# Designing a minibinder against a Fic family protein

The target was a Fic family protein from Bacillales.

Target sequence: QYVLKLPSDTTFNLMTACKINSFISYNESLEWGVLRTGNVGIHGVDYTPTIPIESEVVSTLNAIRYSEGSLTYKALKYMYYAMRTQLFWDGNKRTAIVSANAIMMLNGLGIVNISEQQLEHWNQLLSEFYETNNDEKIIQWTYDNCVHGIDY

Starting binder: MISEEELEEAAEEFADFLEEASKLDFEEALELFVEEMSRLMKNPGYSEILLRAVDEYARRKFKR

A model of the two together, with the target as the first chain:
């Protein structure tokens, strides 16, 4: 039996998120690895994310870190928060997915993976989440259908 | 599209990576993971590769 470690400060902090984005979006936008300072849009939905404020992002990441729930649920909470907020100039979805999987895989939990067969339904749930800011349905569906692996 | 043989080879390579990363502390593993995951996600078959790699990695941990 292994002992799951509680998430470290580096797991749910802004510096780590920025580092991941810098690898993901290197040379693909005017700036990478930093919070965006201008507007971006999300295609296909009637929702425009506000420009992230560093103190609010840090506060939200800490709230997720210390919330109740499994580390897997926290990874998914972070993933969807990051997607909807659009923390960076580019690579937000990729950064969020890589971040969640780093949390899960490096702690021996498994992976989160949305398959091609699941994409249509996932996009429907994602659009609802973007427009309503209610992550309960998409997180539960993701947990039930898209998390794979072994927690031994 | 990616062939069965290419899928299996890529999955074994990523499982090898996961096994090696499990031996490092979190901060070291994180940097390598981001690099390897970013590379994997450029592959058109990455979702299937990832699923197979996790299965292979789990099998290695329980083969004894």
């Amino acid at each position: 039996q292994y002992v799951l470690k509680l998430p470290s400060d580096t797991t749910f902090n802004l510096m780590t998120a920025c580092k991941i984005n810098s690898f993901i979006s290197y040379n693909e936008s005017l700036e990478w690895g930093v919070l965006r300072t201008g507007n971006v849009g999300i295609h296909g939905v009637d929702y425009t994310p506000t420009i992230p404020i560093e103190s609010e992002v840090v506060s939200t990441l800490n709230a997720i870190r210390y919330s109740e729930g499994s580390l897997t649920y926290k990874a998914l909470k972070y993933m969807y928060y990051a997607m909807r907020t659009q923390l960076f100039w580019d690579g937000n979805k990729r950064t969020a997915i890589v971040s969640a999987n780093a949390i899960m895989m490096l702690n021996g939990l498994g992976i989160v993976n949305i398959s091609e067969q699941q994409l249509e339904h996932w996009n429907q749930l994602l659009s609802e989440f973007y427009e309503t800011n209610n992550d309960e349905k998409i997180i539960q569906w993701t947990y039930d259908n898209c998390v794979h692996g072994i927690d031994y | 599209m990616i062939s069965e043989e290419e899928l299996e080879e890529a999955a074994e390579e990523f499982a090898d990576f996961l096994e090696e990363a499990s031996k490092l502390d979190f901060e070291e593993a994180l940097e390598l993971f981001v690099e390897e995951m970013s590379r994997l996600m450029k592959n058109p078959g990455y979702s299937e590769i990832l699923l197979r790699a996790v299965d292979e990695y789990a099998r290695r941990k329980f083969k004894r």

All structures and binding effects described here were predicted by computation, not measured.

## Binder residues beside target M105 and L106

The first design made the change F26->M in binder helix 2, where phenylalanine packed on target L106. This variant was predicted to bind no differently from the incumbent, the best design so far, which was still the starting binder. Methionine kept the L106 contact, suggesting that an aromatic ring was not required. F26 stayed.

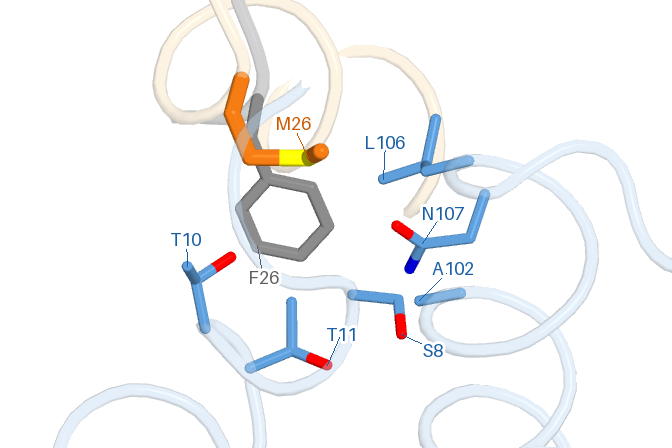
F26->M near target T11, L106 and N107, with the old side chain gray, the new one orange and target residues blue. Here and below, any dashes link polar atoms that lie close in one sampled model; only those that persist from model to model count as bonds in the text.

Binder F14, in helix 1, only grazed target M105. With F14->I in place, predicted binding was weaker than for the incumbent, and the change was dropped. The complex could not be modelled confidently, so contacts offered no explanation. One possibility is that the ring supported the binder's own fold.

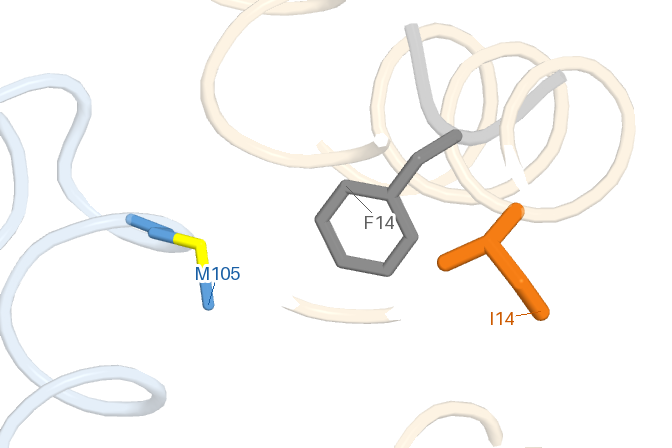
F14->I beside target M105.

## Helix 3 and the target loop around I150

Consider F62->I, near the end of binder helix 3, where phenylalanine brushed target I150. It did not change predicted binding. Isoleucine found no stable contact, so the original touch probably mattered little. The incumbent stood.

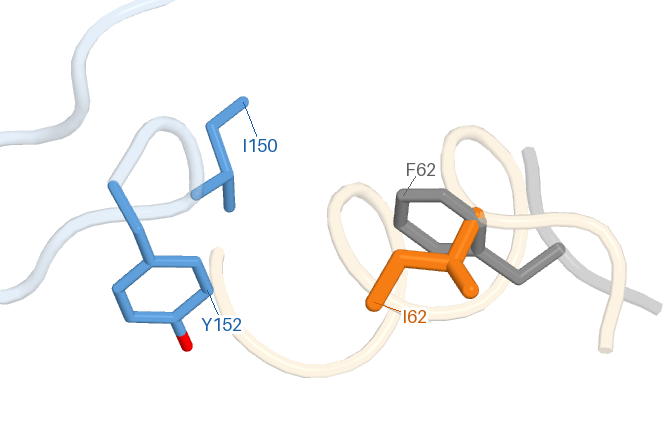
F62->I near target I150 and Y152.

The next design combined V54->F, at a helix 3 valine resting on target I111, with F62->A, at the ring brushing I150. Here the pair raised predicted binding and became the incumbent. F54 spread across target M105, G110, I111, H148, G149 and I150, while A62 made no lasting contact. The larger ring plausibly covered a mostly nonpolar patch that valine could not span, although neither change was tested alone.

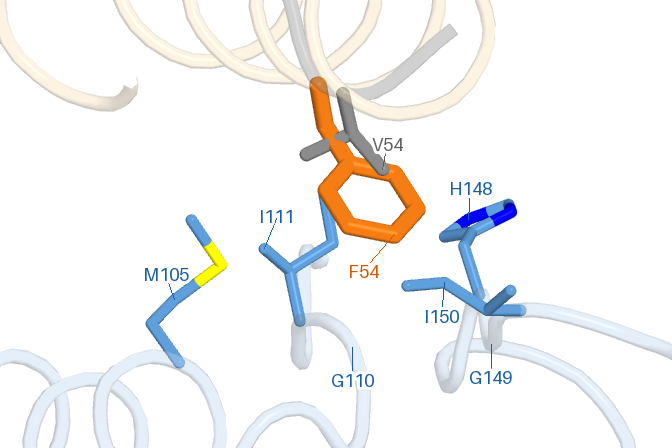
V54->F among target M105, G110, I111, H148, G149 and I150.

## The central contacts of helices 2 and 3

Binder F33 in helix 2 lay on target N101, A102 and M105, and binder L51 in helix 3 lay on target H148. Checked in silico, F33->H with L51->Y looked like a downgrade and was discarded. H33 traded N101 for L106. Y51 added I111 and hydrogen-bonded to N113, but binder S47 lost hydrogen bonds to target N113 and I114. Either that loss or polar histidine on a greasy surface could have been responsible.

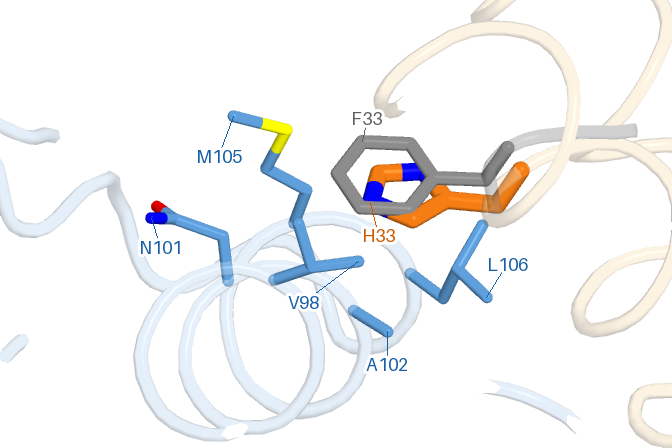
F33->H near target V98, N101, A102, M105 and L106.

E27->R and M41->W came together in helix 2. Binder E27 had no regular partner, while M41 packed on target R94 and I97. This variant was a weaker predicted binder than the incumbent and was set aside. R27 skimmed target T10 and W41 added V98, but binder S47 lost its bond to the I114 backbone and binder L50 left I111. Bulky tryptophan may have displaced helix 3, though arginine could share the blame.

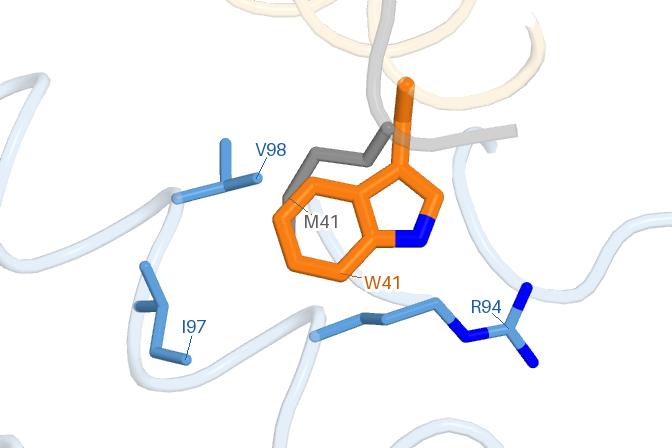
M41->W against target R94, I97 and V98.

## Positions 54 and 58 and their surroundings

Binder A58, in helix 3, made only glancing contact with target I150. With A58->K in place, predicted binding was stronger, and this design became the incumbent. Lysine lightly touched target G149, I150 and D151, and binder Y57 settled on target M105. Attraction between the positive lysine and negative D151 may have helped, although no salt bridge appeared.

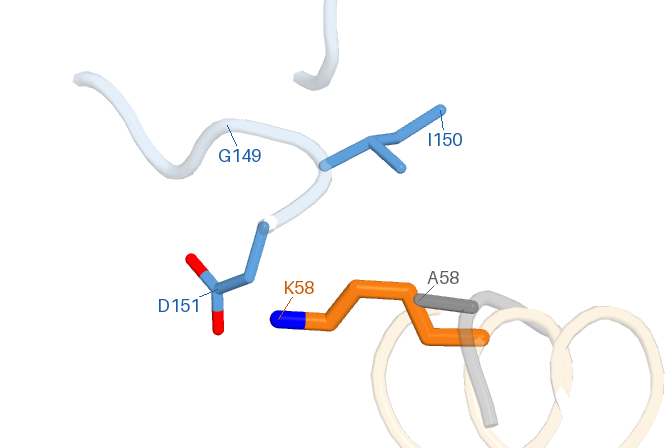
A58->K beside target G149, I150 and D151.

Now take F54->W, at the binder ring covering target M105, G110, I111 and H148 through I150. It left predicted binding about the same, so F54 stayed. Tryptophan gave up packing on H148 through I150 but reached G108 and hydrogen-bonded to the G149 backbone. The gains and losses apparently balanced.

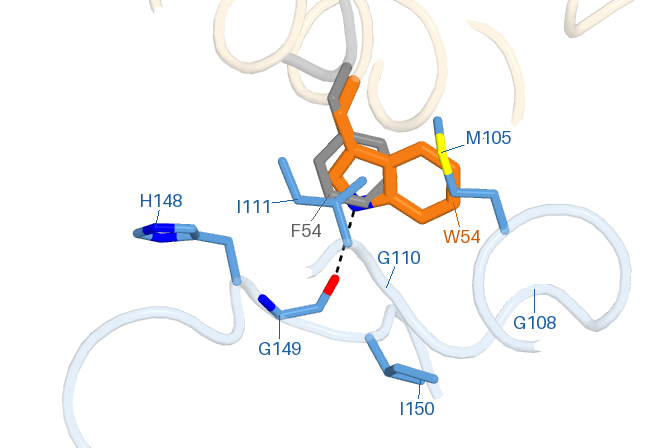
F54->W among target M105, G108, G110, I111 and H148 through I150.

Another design paired E27->R, at a binder glutamate now just touching target T10, with F54->M at the same broadly packed ring. Here the changes sharply lowered predicted binding and were rejected. R27 held no contact, and M54 kept M105, G110 and I111 but lost H148 through I150. Unlike tryptophan, methionine offered no compensating hydrogen bond, a likely cost, though E27->R was never tested separately.

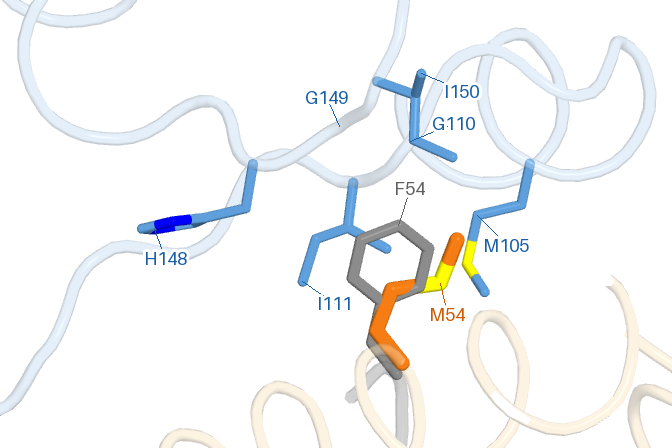
F54->M near target M105, G110, I111 and H148 through I150.

## Contacts around target M105

Binder L18, in helix 1, rested against target M105. Checked in silico, L18->M looked like a wash, and leucine was retained. Methionine made the same contact, as suits a nonpolar residue of similar size. Binder Y57 came off M105, suggesting that its contact was dispensable.

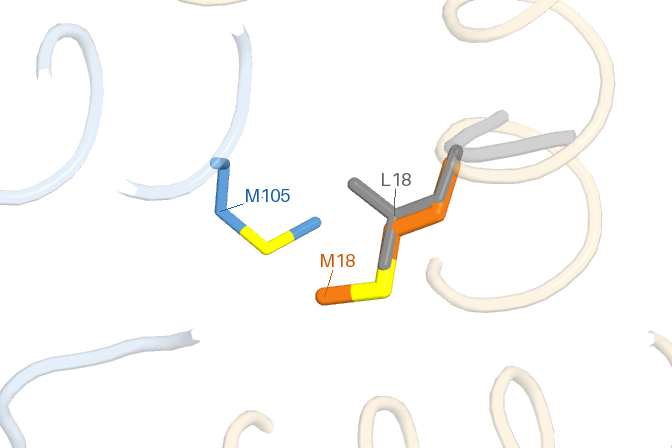
L18->M against target M105.

F54->Y added a hydroxyl to the binder ring spanning target M105, G110, I111 and H148 through I150. This variant was predicted to bind more weakly than the incumbent and was not kept. Tyrosine packed only on G110 and I111. Its hydroxyl, unlike the ring NH of tryptophan, found no hydrogen-bond partner on the target and may have pushed the ring out of place.

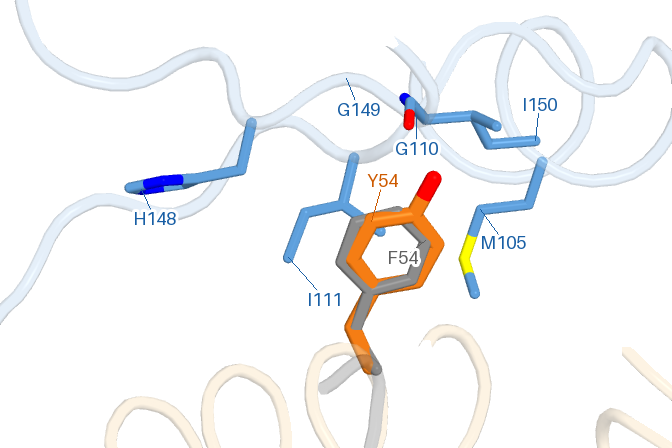
F54->Y near target M105, G110, I111 and H148 through I150.

The changes E31->G and F33->I both fell in binder helix 2. E31 packed on target K19 and formed a salt bridge with it, while F33 covered target N101, A102 and M105. With both in place, predicted binding was weaker, so the incumbent stood. G31 lost K19, I33 exchanged N101 for L106, and binder F54 slipped off M105. The missing charge pair, glycine's tendency to loosen helices and the loss of the ring were all plausible causes.

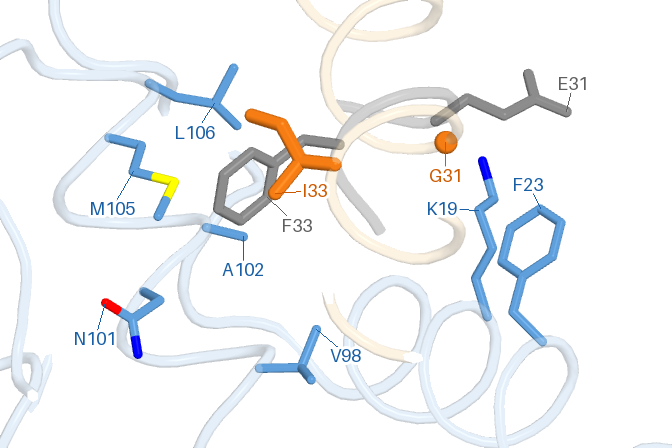
E31->G and F33->I near target K19, N101, A102, M105 and L106.

## Helix 3 along target N113

Consider S47->N with K58->L, both in helix 3. The backbone of binder S47 hydrogen-bonded to target N113, and K58 brushed target G149, I150 and D151. The pair hurt predicted binding and was dropped. N47 kept the N113 bond and bonded to the I114 backbone, while L58 packed on I150 alone. Losing the positive charge near D151 would fit the earlier lysine result, but the two effects could not be separated.

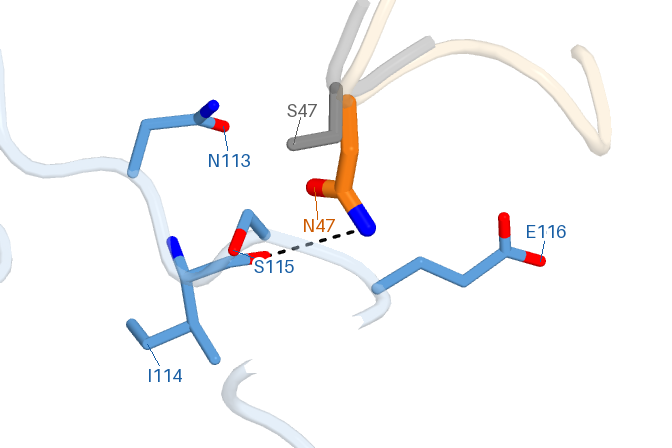
S47->N beside target N113, I114, S115 and E116.

Binder Y46, in helix 3, lay at the edge of target I97 and N113. Here Y46->F lowered predicted binding, so tyrosine stayed. Phenylalanine still grazed N113 but no longer I97. The hydroxyl evidently contributed something, though such faint contacts did not explain what.

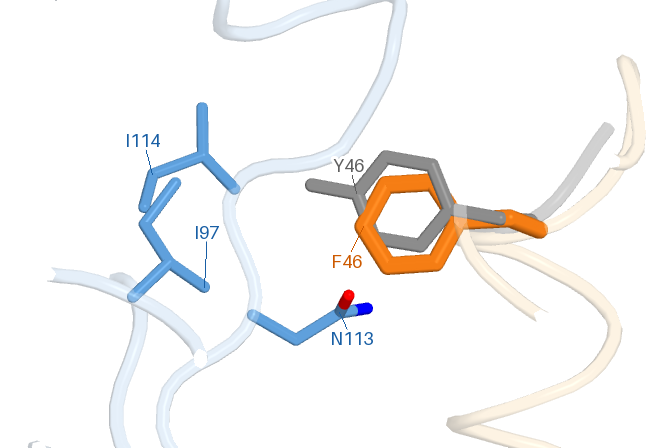
Y46->F near target I97, N113 and I114.

## Helix 2 beside target K19 and N107

E31->D shortened the binder side chain that packed on target K19 and formed a salt bridge with it. Checked in silico, it looked about even with the incumbent, and E31 was kept. Aspartate lost the packing but preserved the salt bridge, suggesting that charge mattered more than length.

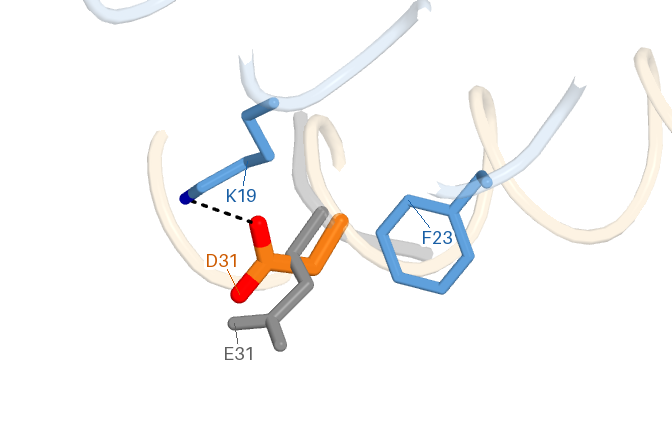
E31->D near target K19 and F23.

F26->R replaced a binder ring that, in the incumbent, packed on target P7, T11 and L106. This variant was a stronger predicted binder and became the incumbent. Arginine still packed on L106 and added hydrogen bonds to the L106 backbone and to N107. Its aliphatic stem probably stood in for the ring, as methionine had, while its polar tip made bonds that neither could offer.

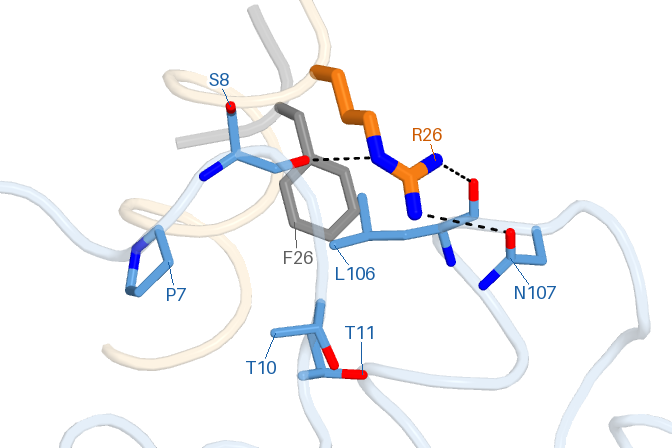
F26->R near target P7, T11, L106 and N107.

## The interface as a whole

The best design overall carried F26->R, V54->F, A58->K and F62->A. It had a confidently modelled interface and was predicted to bind far better than the starting binder.

Final binder: MISEEELEEAAEEFADFLEEASKLDREEALELFVEEMSRLMKNPGYSEILLRAFDEYKRRKAKR

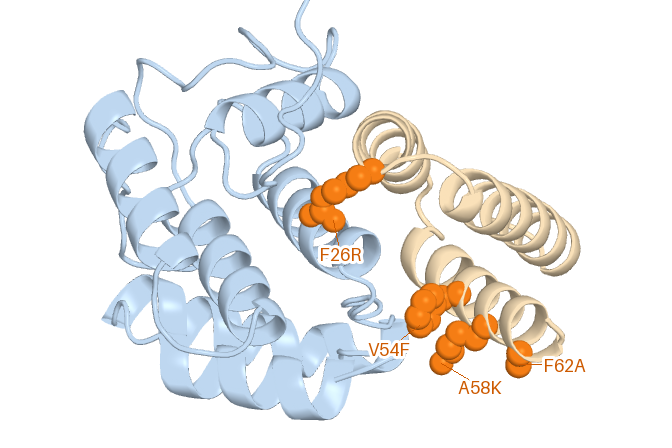
The whole final complex, with the target pale blue, the binder pale orange and side chains that differ from the start as orange spheres.

The predictions favored a nonpolar core on binder helices 2 and 3. Position 54 was best served by phenylalanine or tryptophan over target M105, G110 and I111. Binder F33 covered target N101, A102 and M105, while binder L30, V34, M37, M41, L50 and L51 supplied the surrounding packing.

At the rim, they favored arginine at binder position 26 for target L106 and N107, and lysine at 58 near target I150 and D151. Either acidic residue served at 31, opposite target K19, and binder S47 hydrogen-bonded to target N113 and I114. Positions 18 and 62 tolerated the nonpolar swaps tried alone.

The predictions argued against tyrosine at binder position 54, isoleucine at 14 and phenylalanine at 46. Methionine at 54, histidine or isoleucine at 33, tryptophan at 41, tyrosine at 51, glycine at 31, asparagine at 47, leucine at 58 and arginine at 27 also warrant caution, though each was disfavored only as part of a pair.